# A nanobody against toxin RelE2

Our target is toxin RelE2: MRLVVWTDQALSDLEDISLYIADFNPAAAARFFIRLKAAADSLAHFADRGRPALHGTRELTLVKPYLIRYAIMSDKVEVVTIRHSARRPER

Our starting nanobody, numbered sequentially along its chain: QVQLVESGGGLVQPGGSLRLSCAASGFTFSSKLMNWVRQPPGKGLEWVSDILKLGILTTYADSVEGRFTIIRDNDKKMVYLQMTSLKTEDTAVYYCARGNLFSLPKLVNLYLDYEGQGTQVTVSS

Modelled complex:
Amino acid sequence: MRLVVWTDQALSDLEDISLYIADFNPAAAARFFIRLKAAADSLAHFADRGRPALHGTRELTLVKPYLIRYAIMSDKVEVVTIRHSARRPER
Amino acid sequence: QVQLVESGGGLVQPGGSLRLSCAASGFTFSSKLMNWVRQPPGKGLEWVSDILKLGILTTYADSVEGRFTIIRDNDKKMVYLQMTSLKTEDTAVYYCARGNLFSLPKLVNLYLDYEGQGTQVTVSS
């Protein structure tokens, strides 16, 4: 079992998502916060279950449409960002 | 220099209420997660609650959920802990602390910065 550490960026993303949803539906914002936090915290166990992503990171897709980007380290999992899964053409 | 100054503690009876205050200075308060932690007599530090930067997201230890409310005022650089339905088990020195403790299960000593003297809460009949 590893520690799950939230970066400043991931915490900012979480609060920004909650604020955005709350503008439309405060009850939904509360539910997404609980689900996103629980999903990321679950990475203390079986952290390999996310899909591979850029730069050796992984993505957890349990709480659609949000992607939780994280890095596995020997003693911890670091939650790097949370973002909406919309496709991004790169050019 | 960073300062965190707790106040509002006291002696109350079981079922009573108290409101703790924490005045912060010496850092960009609105950019930090704030926490309450406590140290019961003869025990280590326990995490109690946190509040994210905007003050809209809060979490609580199971032992206090439904009874305690954490609030922040970024303009006044204050954190509060509104405590109700107090129990003898809530007797502790309470500290406010900066830092990120979304980690499981809580290594308060490793990840939180607490600077103040704390404020004593004693719940006794």

Every structure and binding effect we discuss is a computational prediction rather than a measurement.

## Across the target's helices and strand

We begin with T59E and S103K in the binder. Predicted affinity is far lower. Originally, T59 rests against the target's F33 and K37, while S103 grazes its V4. With both made charged, the model cannot place the binder reliably, so we cannot tell which change does the damage. The starting design remains our baseline.

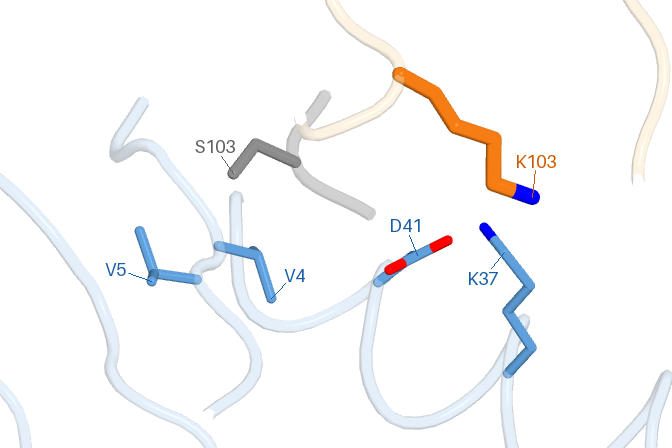
S103K, overlaid on the earlier pose, with the old side chain gray, the new one orange, and target V4, V5, K37 and D41 blue. These views use one predicted model apiece and draw its polar contacts as dashes; a bond that most other predictions lack is treated as absent in the text.

Now take L52N with N100Y. This variant is predicted to bind far worse. In the baseline, L52 lies against target E15, and N100 hydrogen-bonds to the backbone of target W6. Again we get no trustworthy pose. Tyrosine may be too large to keep that bond, or position 52 may need a nonpolar side chain.

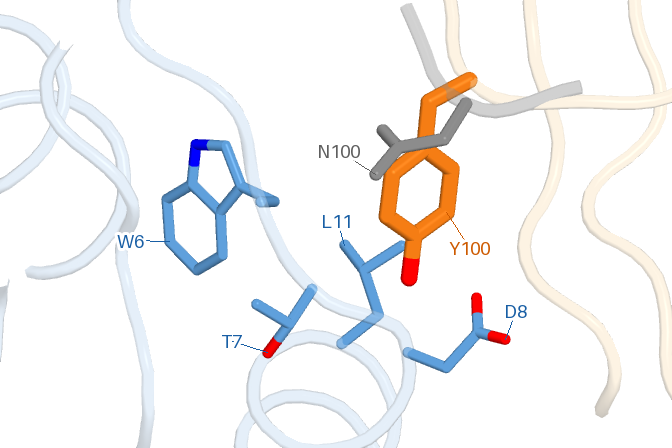
N100Y, overlaid on the earlier pose, beside target W6, T7, D8 and L11.

Next we pair L52F with F102V, and predicted affinity is far higher. Notice how the aromatic ring changes places. F102 lay against the target's W6, L11, L14 and K37, whereas valine only brushes K37. Meanwhile, position 52 extends its reach from target E15 to L11, L14 and F33 as well.

The whole binder shifts: its K32 gains a salt bridge to target D8, its N100 meets V5, and its L101 meets K37 as its T59 leaves that residue. The ring plausibly covers the hydrophobic patch better from position 52, though we cannot separate the two changes. Both enter the baseline.

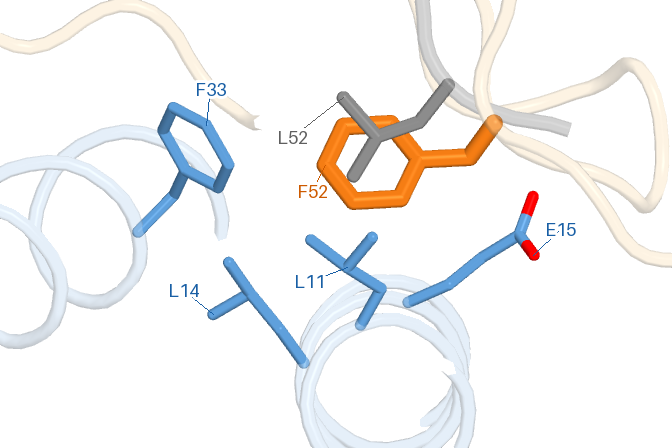
L52F among target L11, L14, E15 and F33.

## Around target E15 and L19, and the binder's long loop

With K32R and L54I, the design is predicted to bind far worse. Arginine keeps the positive charge, yet loses lysine's salt bridge to target D8. Position 54 retains its backbone hydrogen bond to target E15, but its packing moves from E15 to L19. The missing salt bridge is a reasonable suspect, although isoleucine may contribute.

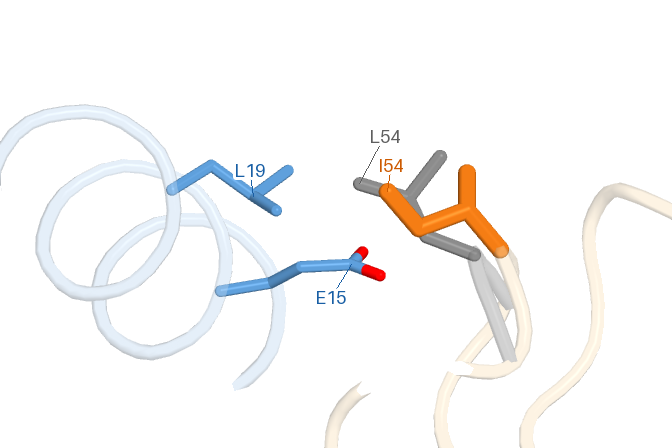
L54I near target E15 and L19, with the old binder overlaid on the new pose.

Consider L54S alone. Predicted affinity is lower. Serine keeps the backbone bond to target E15 and replaces leucine's packing there with another hydrogen bond. Farther away, binder S103 loses its hydrogen bond to target D41, and binder L110 comes off target L3. Those distant losses may outweigh the local gain. We keep leucine.

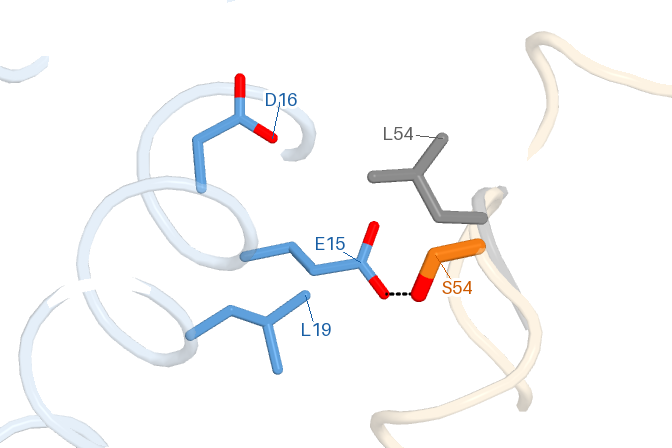
L54S beside target E15, D16 and L19.

Our next variant, N109G, is predicted to bind far worse. Neither residue holds a lasting contact with the target, but the neighboring L110 loses its contact with target L3. Glycine gives a backbone more freedom, so it may loosen the long loop that presents L110.

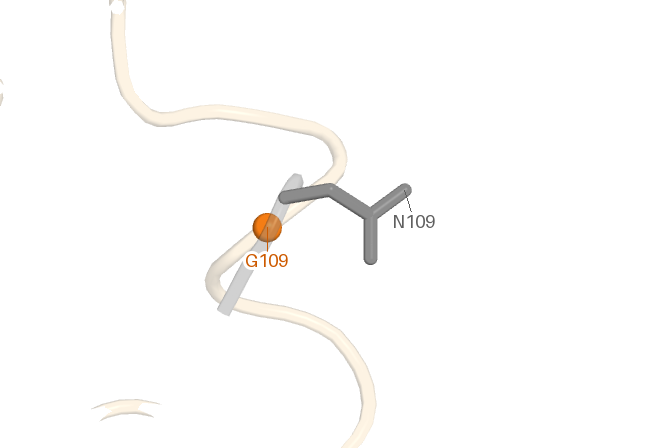
N109G, with no target residue near enough to draw.

Put I56K together with L104D, and predicted affinity is higher. Lysine lies against target L19 just as isoleucine did, which its long hydrocarbon stem allows. L104 had no stable partner in the baseline, and aspartate only skims target M1. The contacts explain little here; perhaps these positions are exposed enough to favor charged groups. We carry both changes forward.

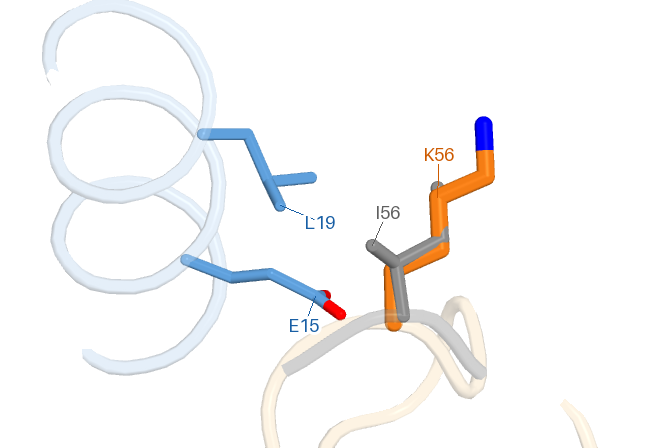
I56K beside target E15 and L19.

From that baseline, K56L with N100Q is predicted to bind worse. Leucine still meets target L19. Glutamine, like asparagine, sits against target V5 and W6 and bonds to the W6 backbone. With the same partners on both sides, the contacts do not account for the drop.

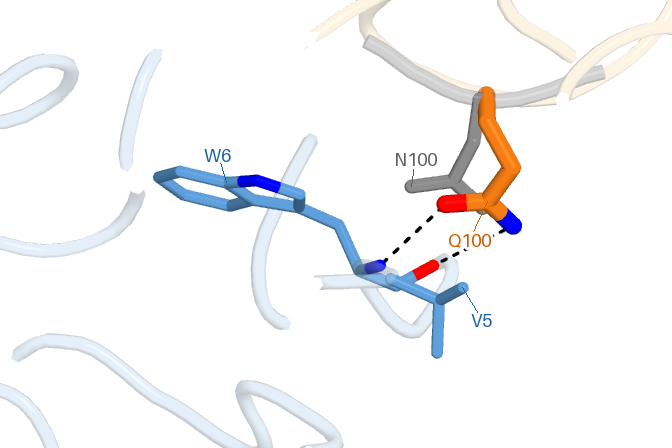
N100Q against target V5 and W6.

## The patch around target F33, out to D41

For K32R with F52W, predicted affinity is lower. Tryptophan touches the same target residues as phenylalanine: L11, L14, E15 and F33. Arginine once again gives up the salt bridge to target D8. Seeing that twice suggests that lysine's geometry matters along with its charge, but the larger ring could also carry a cost.

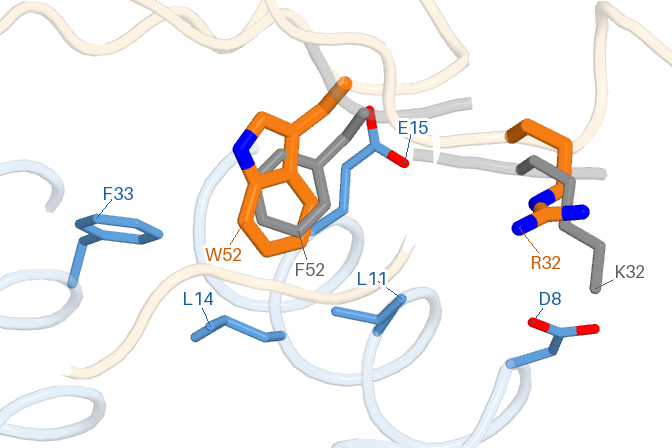
F52W and K32R with target D8, L11, L14, E15 and F33.

Now we introduce two aspartates, S103D and L110D. The variant is predicted to bind far worse. Where S103 hydrogen-bonded to target D41, two negative charges now sit close together. Position 110 still touches target L3, but offers a carboxylate to a hydrophobic side chain. Binder V102 also loses its backbone bond to target K37. Either mismatch could plausibly unsettle the loop.

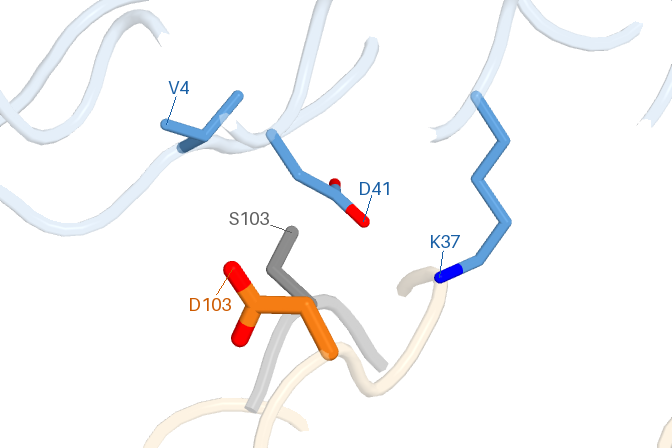
S103D with target V4, K37 and D41.

Combining T59W and Y111P makes predicted affinity far lower. Threonine touched only target F33, and tryptophan adds I34 and K37. Proline, however, gives up tyrosine's hold on target L3, while binder L110 also leaves L3 and binder S103 loses target D41. Proline's constrained backbone may distort the loop, and the broader contact at 59 need not be a comfortable one.

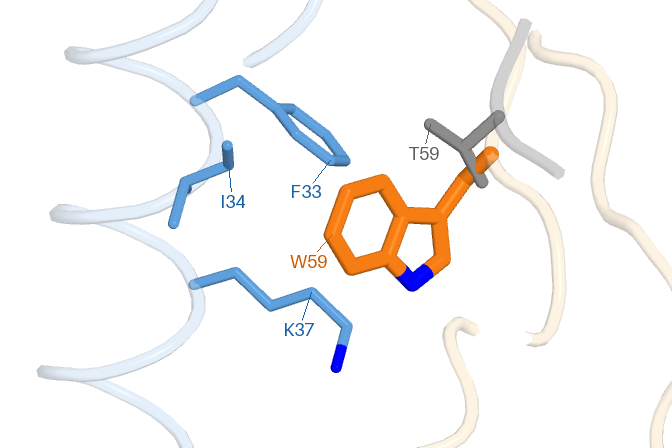
T59W against target F33, I34 and K37.

The variant carrying G55D and L101R is predicted to bind far worse. In the baseline, G55 just grazes target E15, and L101 nestles among target W6, L11 and K37. There is no dependable new pose to inspect. Arginine would put a positive charge in a largely nonpolar spot beside a lysine, though replacing glycine could also strain its turn.

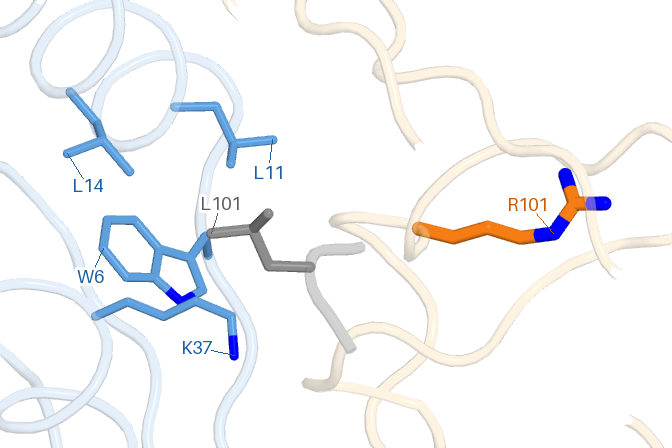
L101R, overlaid on the earlier pose, among target W6, L11, L14 and K37.

## Target L3 and the helical face

Next come L33T and Y111V, for which predicted affinity is far lower. Position 33 makes only glancing contact with target L11 either way. Valine scarcely reaches target L3, where tyrosine rested, and the bond from binder S103 to target D41 disappears. Position 111 may need a longer side chain, although threonine could be disturbing the nanobody itself.

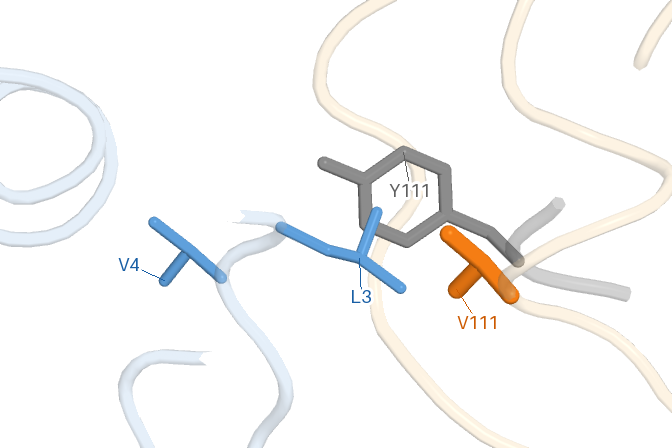
Y111V near target L3 and V4.

With F52D and L101M, the binder is predicted to bind far worse, and its position is too uncertain to read contacts from. Recall that F52 covers target L11, L14, E15 and F33, while L101 meets target W6, L11 and K37. Methionine is a fairly conservative replacement. Aspartate removes the ring and would bring negative charge toward E15, making it the likelier cause.

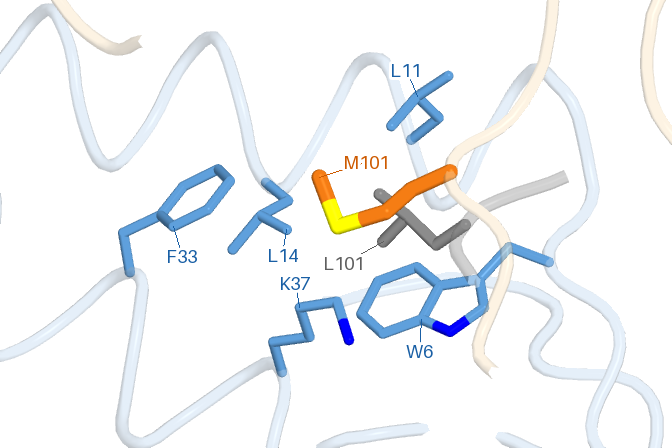
L101M with target W6, L11, L14, F33 and K37.

Y111F on its own leaves predicted affinity about the same. Phenylalanine preserves the packing against target L3, suggesting that the ring matters more than the hydroxyl. Binder S103 loses its bond to target D41 here too, so that loss alone probably does not explain the large drops elsewhere. The baseline keeps tyrosine.

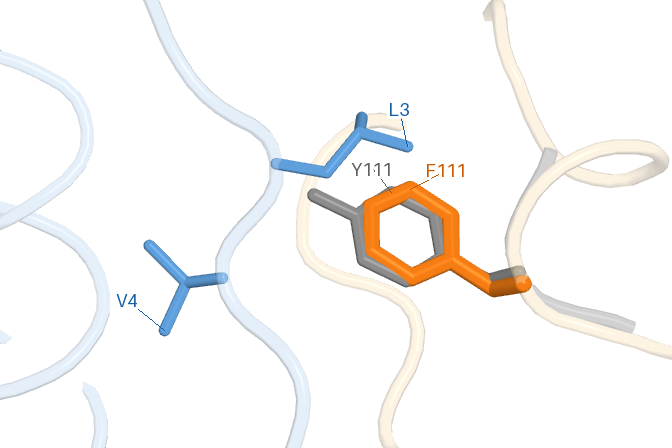
Y111F beside target L3 and V4.

Pair L57Y with Y111M, and predicted affinity is far lower. Position 57 keeps target F33 but trades E15 for S18 and L19. Methionine keeps target L3 and adds V5, and binder L107 also reaches L3. Against those gains, binder T59 leaves target F33, and binder V102 and S103 lose their bonds to target K37 and D41. The new contacts seem to come at the expense of the overall fit.

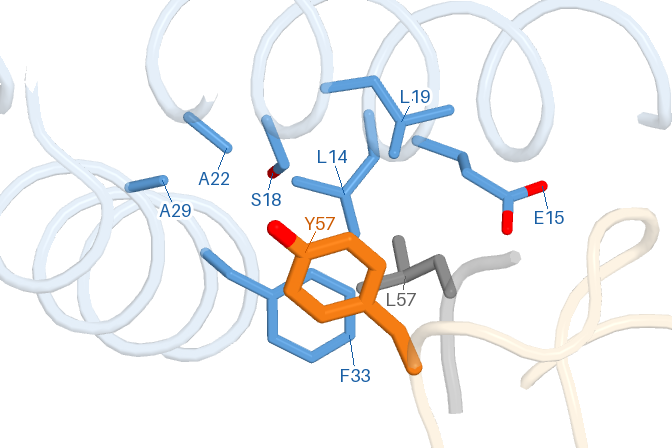
L57Y among target L14, E15, S18, L19, A22 and F33.

We return to L54S, now on the baseline containing K56 and D104. It is predicted to bind better. As before, serine keeps the backbone bond to target E15 and swaps packing for an additional hydrogen bond. This time, no contacts are lost elsewhere. The new bond apparently pays off when the rest of the interface holds, though we cannot say whether K56, D104 or both make the difference. Serine joins the baseline.

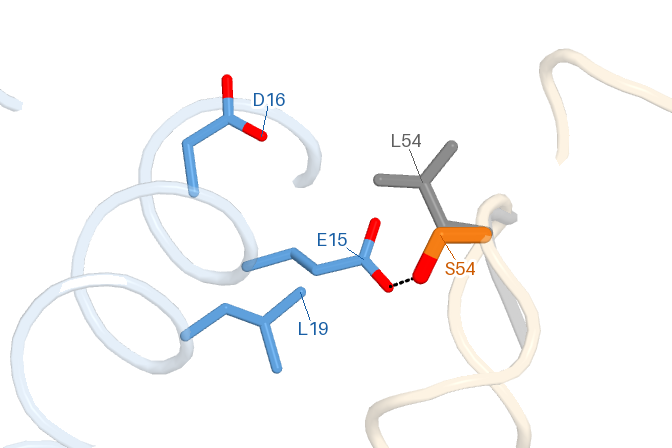
L54S with target E15, D16 and L19.

## The interface as a whole

The best design carries L52F, L54S, I56K, F102V and L104D, and is predicted to bind far better than the start, with a confidently modelled interface.

Here is its sequence: QVQLVESGGGLVQPGGSLRLSCAASGFTFSSKLMNWVRQPPGKGLEWVSDIFKSGKLTTYADSVEGRFTIIRDNDKKMVYLQMTSLKTEDTAVYYCARGNLVSDPKLVNLYLDYEGQGTQVTVSS

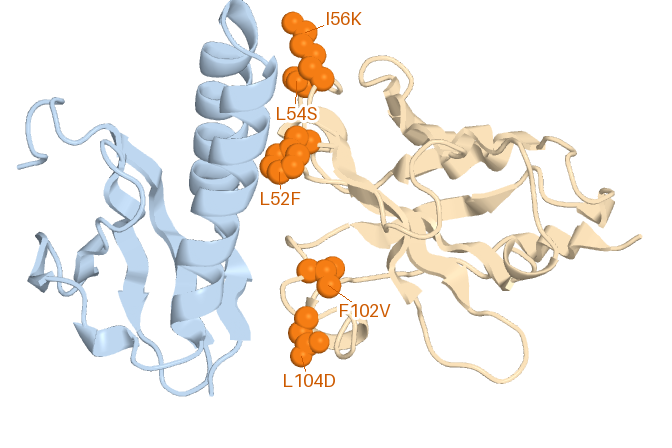
The final complex, with the target pale blue, the binder pale orange, and side chains that differ from the start as orange spheres.

So what does RelE2 want from a binder? The predictions favor a hydrophobic center: phenylalanine at binder position 52 over target L11, L14 and F33, accompanied by a small valine at 102 and by L101 against target W6 and L11. Binder L57 and T59 complete the cover of F33. At target L3, they favor leucine at 110 and an aromatic ring at 111, either tyrosine or phenylalanine.

Around that center, they favor closely matched polar partners: binder K32 with target D8, K53 with target S12, N100 with the target's W6 backbone, and S103 with target D41. Serine at 54, bonding to target E15, helps only in the background with K56 and D104.

The predictions argue against charge at 52, 101 or 110, an acid facing target D41, arginine at 32, and proline or valine at 111, although all of those warnings come from paired changes. Glycine at 109 is costly by itself, which suggests that a residue supporting the loop can matter as much as one touching the target.